Designing a minibinder for a phage head-tail connector protein

How can a binder cover greasy side chains while satisfying the acidic and polar groups among them? This site on the phage gp6-like head-tail connector protein from Lactobacillales mixes leucines, an isoleucine and a phenylalanine with carboxylates, a glutamine and serines, mostly on helices. The binder is a 77-residue helical miniprotein. All structures and effects on binding here are a prediction model's presumably reasonable guesses, not measured results.

Target: MNVEVIVTDELLKKFKARMKIFHTAEDDDLKDILAASKRDVLSLVGSTAETDERTTELILNRSRYVYNDRLEFFHEHFQSIIFDLSLEYATDLDGDVDADQSTV

Starting binder: SKEKEARDRRYGLVLNQLEKIAEQLRNTPYATEEEAQRLMRVIEEQKAKNPDAKESLHELIEKIKKMVAEIIEKPRQ

This is the structural model for those sequences.
Amino acid sequence: MNVEVIVTDELLKKFKARMKIFHTAEDDDLKDILAASKRDVLSLVGSTAETDERTTELILNRSRYVYNDRLEFFHEHFQSIIFDLSLEYATDLDGDVDADQSTV
Amino acid sequence: SKEKEARDRRYGLVLNQLEKIAEQLRNTPYATEEEAQRLMRVIEEQKAKNPDAKESLHELIEKIKKMVAEIIEKPRQ
Repeated sequence: MNVEVIVTDELLKKFKARMKIFHTAEDDDLKDILAASKRDVLSLVGSTAETDERTTELILNRSRYVYNDRLEFFHEHFQSIIFDLSLEYATDLDGDVDADQSTV
Repeated sequence: SKEKEARDRRYGLVLNQLEKIAEQLRNTPYATEEEAQRLMRVIEEQKAKNPDAKESLHELIEKIKKMVAEIIEKPRQ
């Protein structure tokens, strides 16, 4: 298995807190959901966006939609932010040498 | 030259991402005209910045531009 997606304990704790899940009985299943969500979101918005809080929110929201059997609505509801992040990644690839001075 | 090869390589990476975005917009019924217009603007900026790009990259950006133009012209749901 060549999957390079890592679900940290911090991410799992954050997701459980948002979902108000206070037990550990589902932790393996929740990690699987989070891993799939992280893989999908990073594929959509670019791997360099991993540290962006908006990317983390997408991962958490996709995982909530999966958990609640609502995945078919995720793209409709988050399409604008997915587009924004994906386009920002393209511009980052283009001008990253001096990007910190050119983004103002 | 080596500088041109580096520019073409970077341009190719940018175009691959723009193509992915265009495909995503084409495959969703929720794309807005504003999003397609923003994507077209970035595409045209990239073309203007790379006038001496190798032919394969010129062909790629024209393909992407056509995809986005078709999204702009489609009726919305």

1. In the starting binder, Q24 on helix 1 grazes target L44 and H75, while R38 on helix 2 lies against target F83 and L87 and pairs with D84. Is Q24->F/R38->K predicted to hold the target more tightly? Seemingly yes, and this mutant becomes the parent sequence. F24 settles among target L44, H75, Q79 and I82, while K38 keeps the packing but loses the salt bridge. Burying an aromatic ring probably helps, although neither substitution is tested alone.

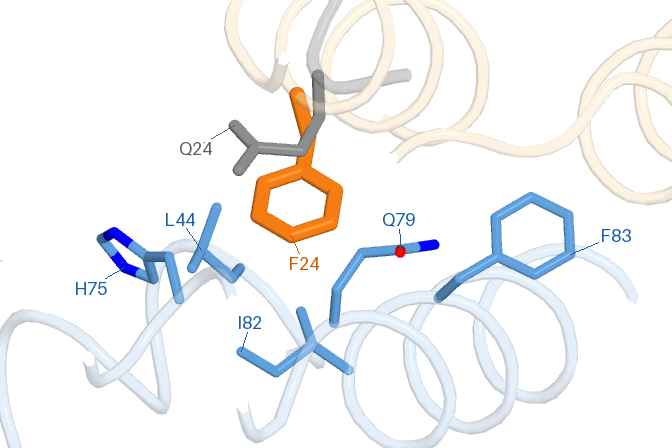
Q24->F near target L44, H75, Q79 and I82, with the old side chain gray, the new one orange and target residues blue. The close-ups each come from a single predicted structure, whose polar contacts are dashed; the discussion ignores those that don't recur across predictions.

2. Binder Q17 hydrogen-bonds to the target backbone at L44 and S86, E35 bonds to target Q79 and S80, and H58 on helix 3 has no steady contact. If built, would Q17->R/E35->Q/H58->L be expected to outbind the parent sequence? Most likely, yes, and all three substitutions carry forward. R17 bonds to the backbone of target Y89 and D92, and Q35 keeps the Q79 bond. Gaining a positive charge and shedding a negative one plausibly suits this acidic surface.

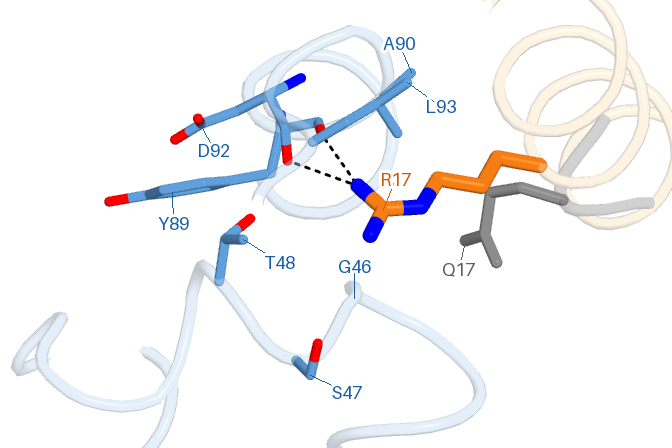
Q17->R near target Y89, A90, D92 and L93.

3. Binder loop residue T28 hydrogen-bonds to target Q79, Q46 on helix 2 brushes target T91, and P75 makes no lasting contact. Does T28->S/Q46->Y/P75->L reduce predicted affinity? No, it raises it, giving the new parent sequence. S28 loses the Q79 bond, but Y46 both rests against target D94 and hydrogen-bonds to it. Tyrosine's reach and hydroxyl may explain the gain, though the other substitutions could contribute.

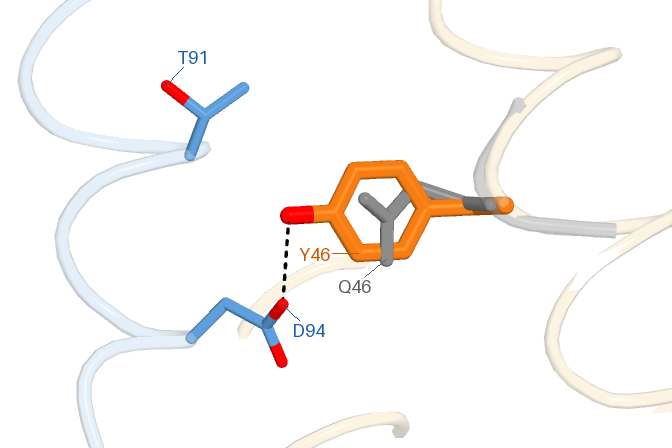
Q46->Y near target T91 and D94, with the old binder laid onto the new pose.

4. Binder R17 now bonds to the backbone of target L44 and V45, F24 contacts target L44, Q79, I82 and F83, and I64 has no steady partner. Would R17->Q/F24->Q/I64->V make modelled binding worse or better? Worse, so the parent sequence stays. Both glutamines bond to the target's L44 backbone, but Q24 packs against L44 alone. A hydrogen bond apparently cannot repay the lost ring and charge.

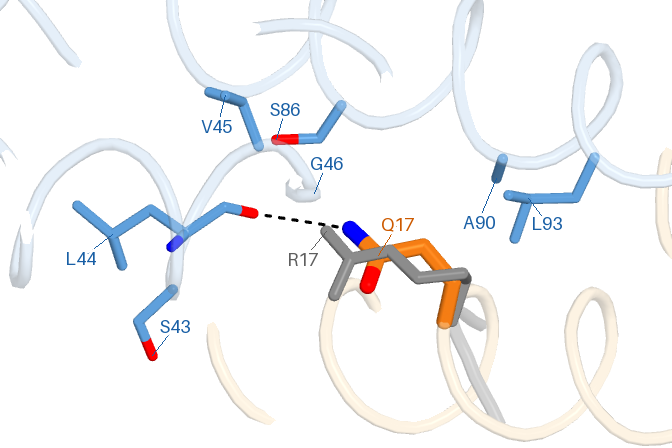
R17->Q near target L44, V45 and A90.

5. Besides its backbone bonds, binder R17 touches target A90; L18 skims target L87 and A90, and Q35 bonds to target Q79. Might R17->V/L18->I/Q35->W give a weaker binder? Yes, a far weaker one is predicted. V17 keeps only A90, I18 hardly reaches it, and W35 lies across target Q79, S80 and F83 without hydrogen bonding. Binder F24 and L39 lose F83, suggesting that tryptophan crowds its neighbours on top of the lost polar contacts.

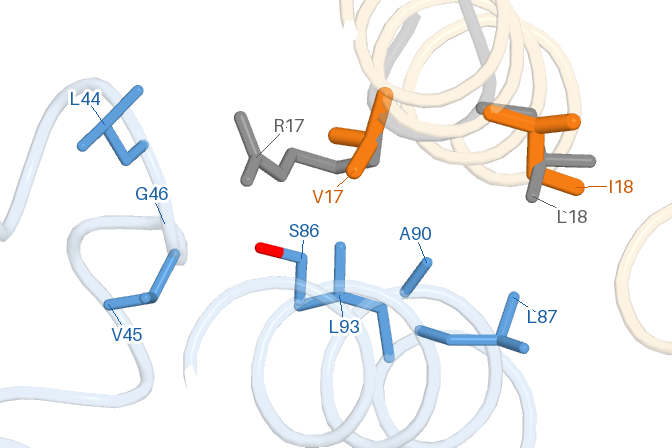
R17->V/L18->I near target L44, V45, L87 and A90.

6. Binder Q35 meets target Q79 and F83, and K38 leans on target L87. With Q35->E/K38->R, does the binder become less sticky? Yes, far less in the prediction, which finds no reliable bound arrangement. A carboxylate near this acidic helix may be unwelcome. Both residues occur in the starting binder, however, and the contacts do not explain so large a loss.

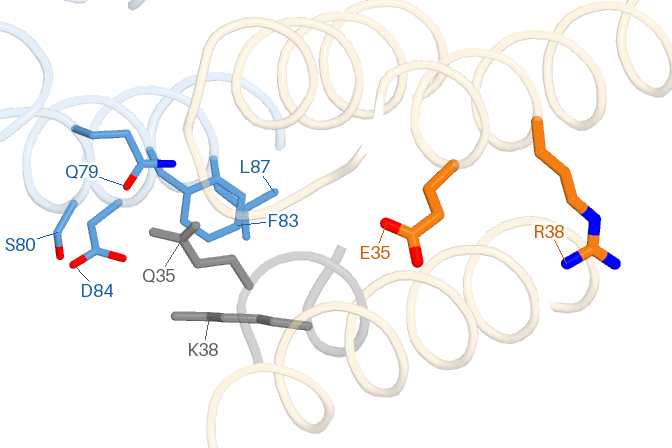
Q35->E/K38->R laid onto the parent's pose, near target Q79, F83, D84 and L87.

7. Binder R10, on helix 1, bonds to the backbone of target L93 and touches D96, while F24 fills the patch around target I82. Is R10->G/F24->I expected to hold on more tightly? Seemingly not; its grip loosens sharply. G10 only grazes the target, and I24 reaches just L44. Glycine removes a charge and tends to destabilize helices, and isoleucine is probably too short to span the patch.

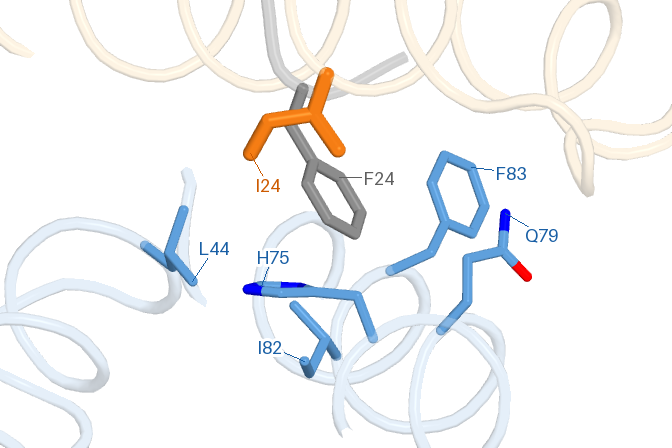
F24->I near target L44, Q79, I82 and F83.

8. Binder K20 scarcely meets target S43, while L39 and V42 on helix 2 cover target F83 and L87, respectively. Would K20->G/L39->I/V42->A beat the parent sequence at binding? Probably not; it is predicted to fall far short. The mutant cannot be placed on the target with confidence. Poorer hydrophobic cover and a glycine within helix 1 are both plausible causes.

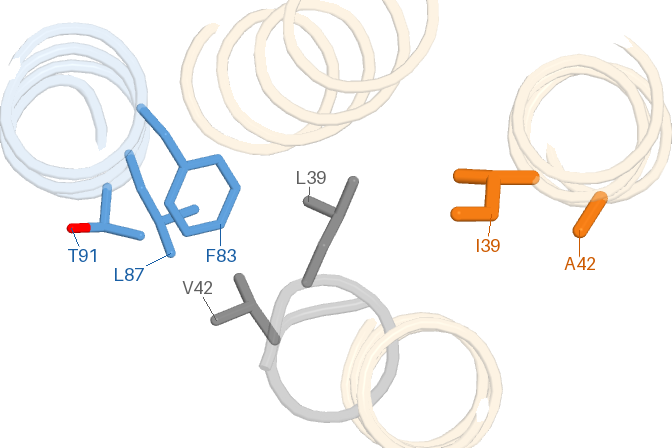
L39->I/V42->A laid onto the parent's pose, near target F83, L87 and T91.

9. Binder F24 spans target L44, Q79, I82 and F83, loop residue Y30 lies along target H75, E76 and Q79, and Y46 bonds to target D94. Does F24->L/Y30->N/Y46->D reduce computed affinity? Yes, it does. L24 retains only target L44, N30 bonds to the E76 backbone, and D46 merely brushes T91. Binder K49 also loses its salt bridge to D94. Smaller side chains and repulsion between aspartates likely share the blame.

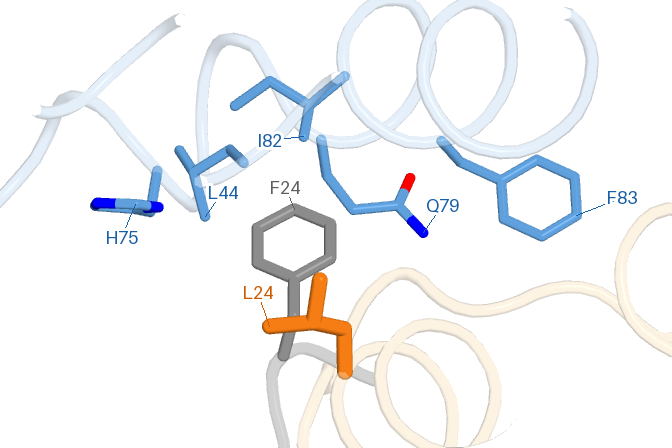
F24->L near target L44, Q79, I82 and F83.

10. Binder R10 engages target L93 and D96, Q35 engages target Q79 and F83, and K49 pairs with target D94. Would R10->N/Q35->Y/K49->H worsen or improve predicted binding? It worsens greatly, and no dependable pose emerges. Removing two positive charges from beside the target's aspartates is a reasonable suspect, as is the bulk of Y35.

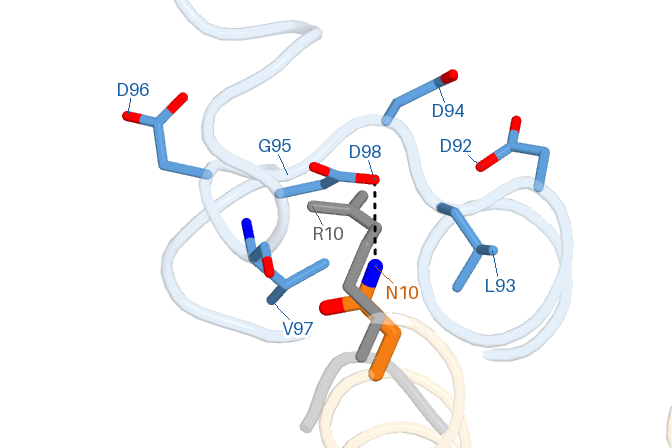
R10->N near target L93, D94 and D96.

11. The rings of binder F24 and Y46 rest on the target's I82 patch and D94, respectively. Might F24->M/Y46->T make a weaker binder? Yes, weaker as modelled. M24 only skims target L44, I82 and S86, T46 hardly reaches T91, and binder K49 again loses its salt bridge. Flexible methionine seems a poor stand-in for a flat ring, and threonine looks too short to reach D94.

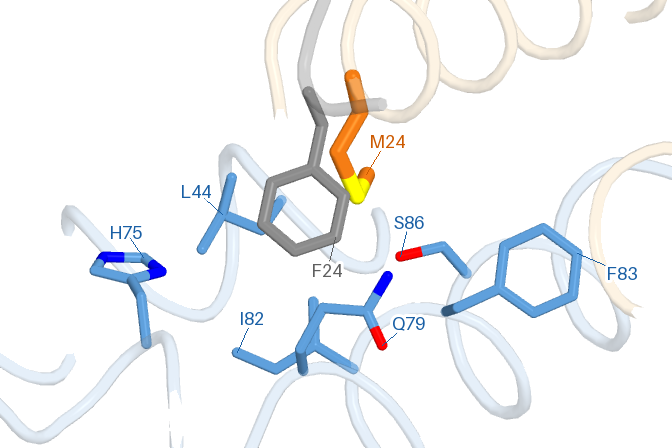
F24->M near target L44, I82, F83 and S86.

12. Binder L25 sits against target F83, Y30 covers target H75, E76 and Q79, and Q35 bonds to Q79. Does L25->I/Y30->Q/Q35->L leave the binder less sticky? Yes, it is predicted to be much less sticky. I25 keeps F83, Q30 touches E76 and makes a backbone hydrogen bond with Q79, and L35 packs without bonding. Distant contacts with target D94 and L44 also lapse, so losing the ring and the Q35 amide may unsettle the whole interface.

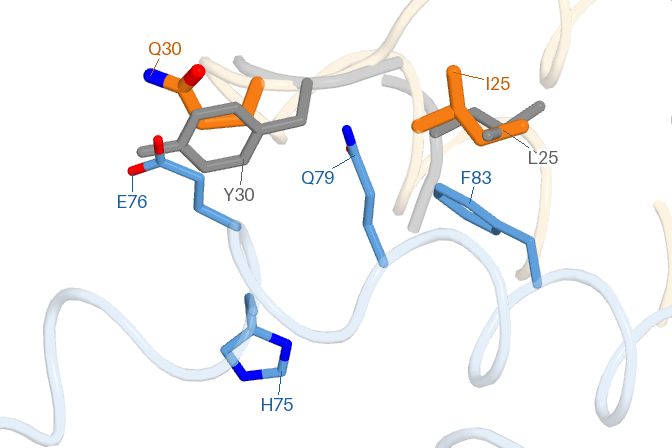
L25->I/Y30->Q near target H75, E76, Q79 and F83.

13. Binder A6, early in helix 1, has no steady target contact, whereas Y30 meets target H75, E76 and Q79. Does A6->E/Y30->F hold on more tightly? Seemingly not; its predicted grip stays similar, and the parent sequence is kept. E6 stays clear of the target and F30 keeps the same partners, suggesting that the ring matters here more than the hydroxyl.

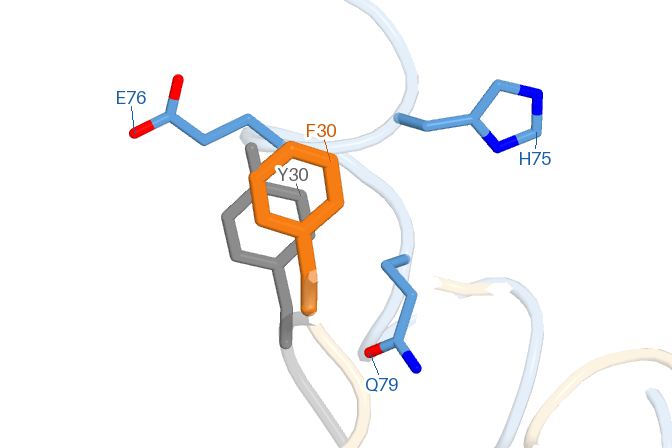
Y30->F near target H75, E76 and Q79.

14. Binder R10 bonds to the target's L93 backbone, F24 occupies the patch around target I82, and K49 pairs with target D94. If built, would R10->K/F24->W/K49->I outbind the parent sequence? Probably not; it is expected to fall far short. W24 keeps phenylalanine's partners, I49 loses contact, and K10 takes up a salt bridge to D94. Binder V14, V42 and Y46 all lose packing, perhaps because the larger ring or the relocated charge pair changes how the helices sit.

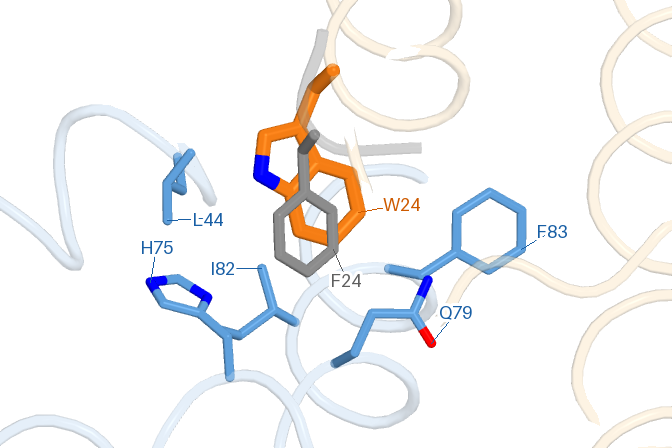
F24->W near target L44, Q79, I82 and F83.

15. Binder I21 nestles among target F83, S86 and L87, L25 also touches F83, and S28 grazes target Q79. Does I21->G/L25->W/S28->L reduce predicted affinity? Yes, severely. G21 and L28 make no steady contact, and although W25 still meets F83, binder F24 loses both F83 and Q79. Glycine probably leaves a central hollow that extra bulk one turn away cannot fill.

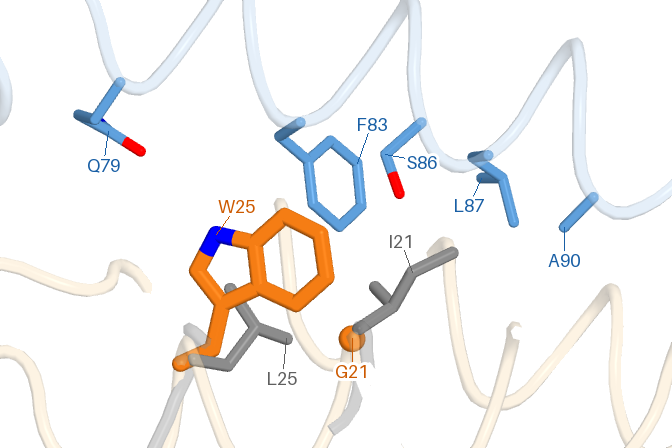
I21->G/L25->W near target F83, S86 and L87.

16. Along binder helix 1, R10 meets target L93 and D96, V14 meets target L93 and D94, and I21 meets target F83, S86 and L87. Would R10->N/V14->H/I21->Y make computed binding worse or better? Far worse, with no trustworthy placement on the target. Tyrosine may overfill isoleucine's space, but the lost arginine and more polar position 14 could matter as much.

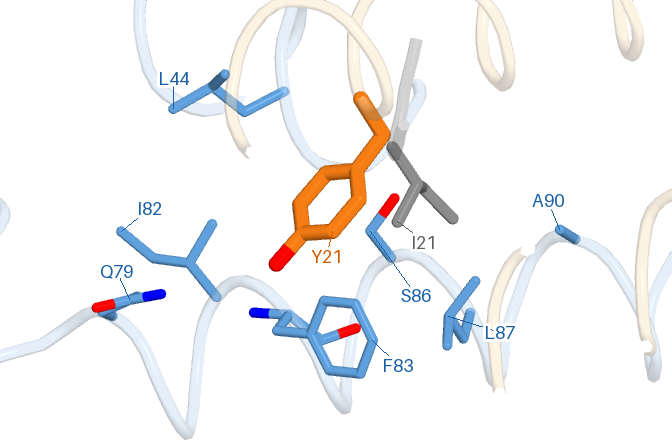
I21->Y near target F83, S86 and L87.

17. Binder L13 lightly touches target L93, F24 covers the target's I82 patch, and L25 rests on target F83. Might L13->F/F24->A/L25->F make a weaker binder? Yes, much weaker by prediction. A24 loses contact, F13 reaches target V97, and F25 stays on F83. The binder shifts and gives up packing and the salt bridge at target D94. Rings added elsewhere apparently cannot replace the one at 24.

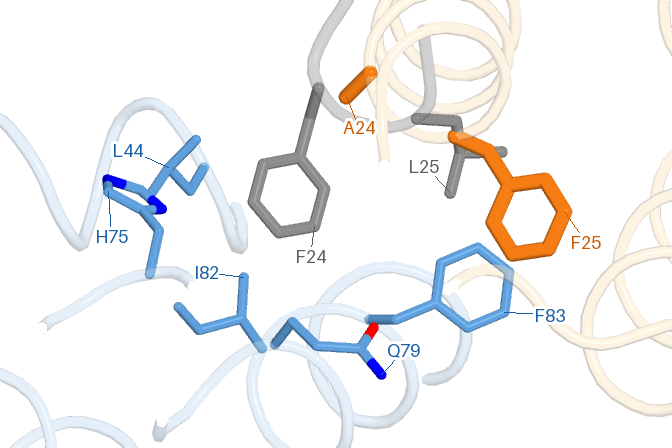
F24->A/L25->F near target L44, Q79, I82 and F83.

18. Binder S28 just reaches target Q79, and V42 lies against target L87. With S28->H/V42->F, does the binder become less sticky? Yes, less sticky as modelled, so the parent sequence stands. H28 contacts target H75 and Q79, and F42 spreads over target L87, A90 and T91. Yet binder F24 loses target L44 and F83, so the added bulk may prop the surfaces apart.

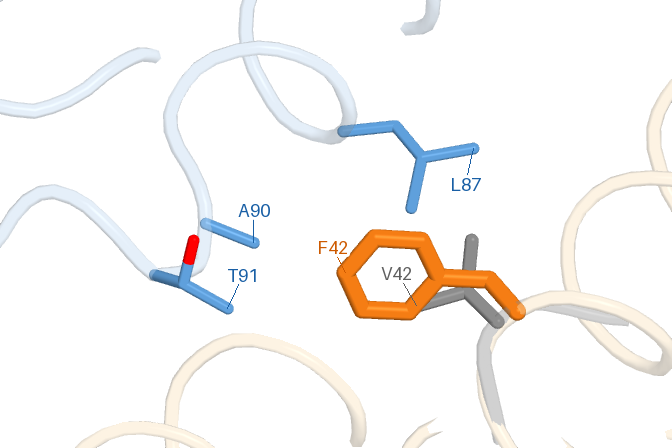
V42->F near target L87, A90 and T91, with the old binder laid onto the new pose.

The best design is mutant 3, which carries Q17->R/Q24->F/T28->S/E35->Q/R38->K/Q46->Y/H58->L/P75->L and is predicted to bind far better than the starting binder.

Final binder: SKEKEARDRRYGLVLNRLEKIAEFLRNSPYATEEQAQKLMRVIEEYKAKNPDAKESLLELIEKIKKMVAEIIEKLRQ

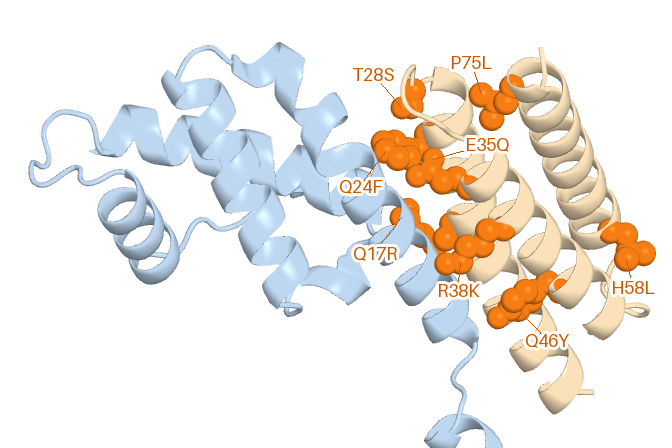
The final complex, with the target pale blue, the binder pale orange and side chains that differ from the start as orange spheres.

The predictions favor a closely fitted hydrophobic centre, with binder I21, L25, L39 and V42 and the stem of K38 covering target F83 and L87. Beside it they favor phenylalanine at binder position 24, where smaller side chains lose contacts, and a ring at 30, either tyrosine or phenylalanine.

Around that centre they favor hydrogen-bond donors and positive charge: binder R10 and R17 for the target backbone, Q35 for target Q79, and Y46 and K49 for target D94, with binder V14 packed alongside. They disfavor glycine in helix 1, acidic residues at binder positions 35 and 46, and extra bulk around the centre, even when it adds contacts. Because every mutant combines substitutions, each of these single-position preferences remains an inference.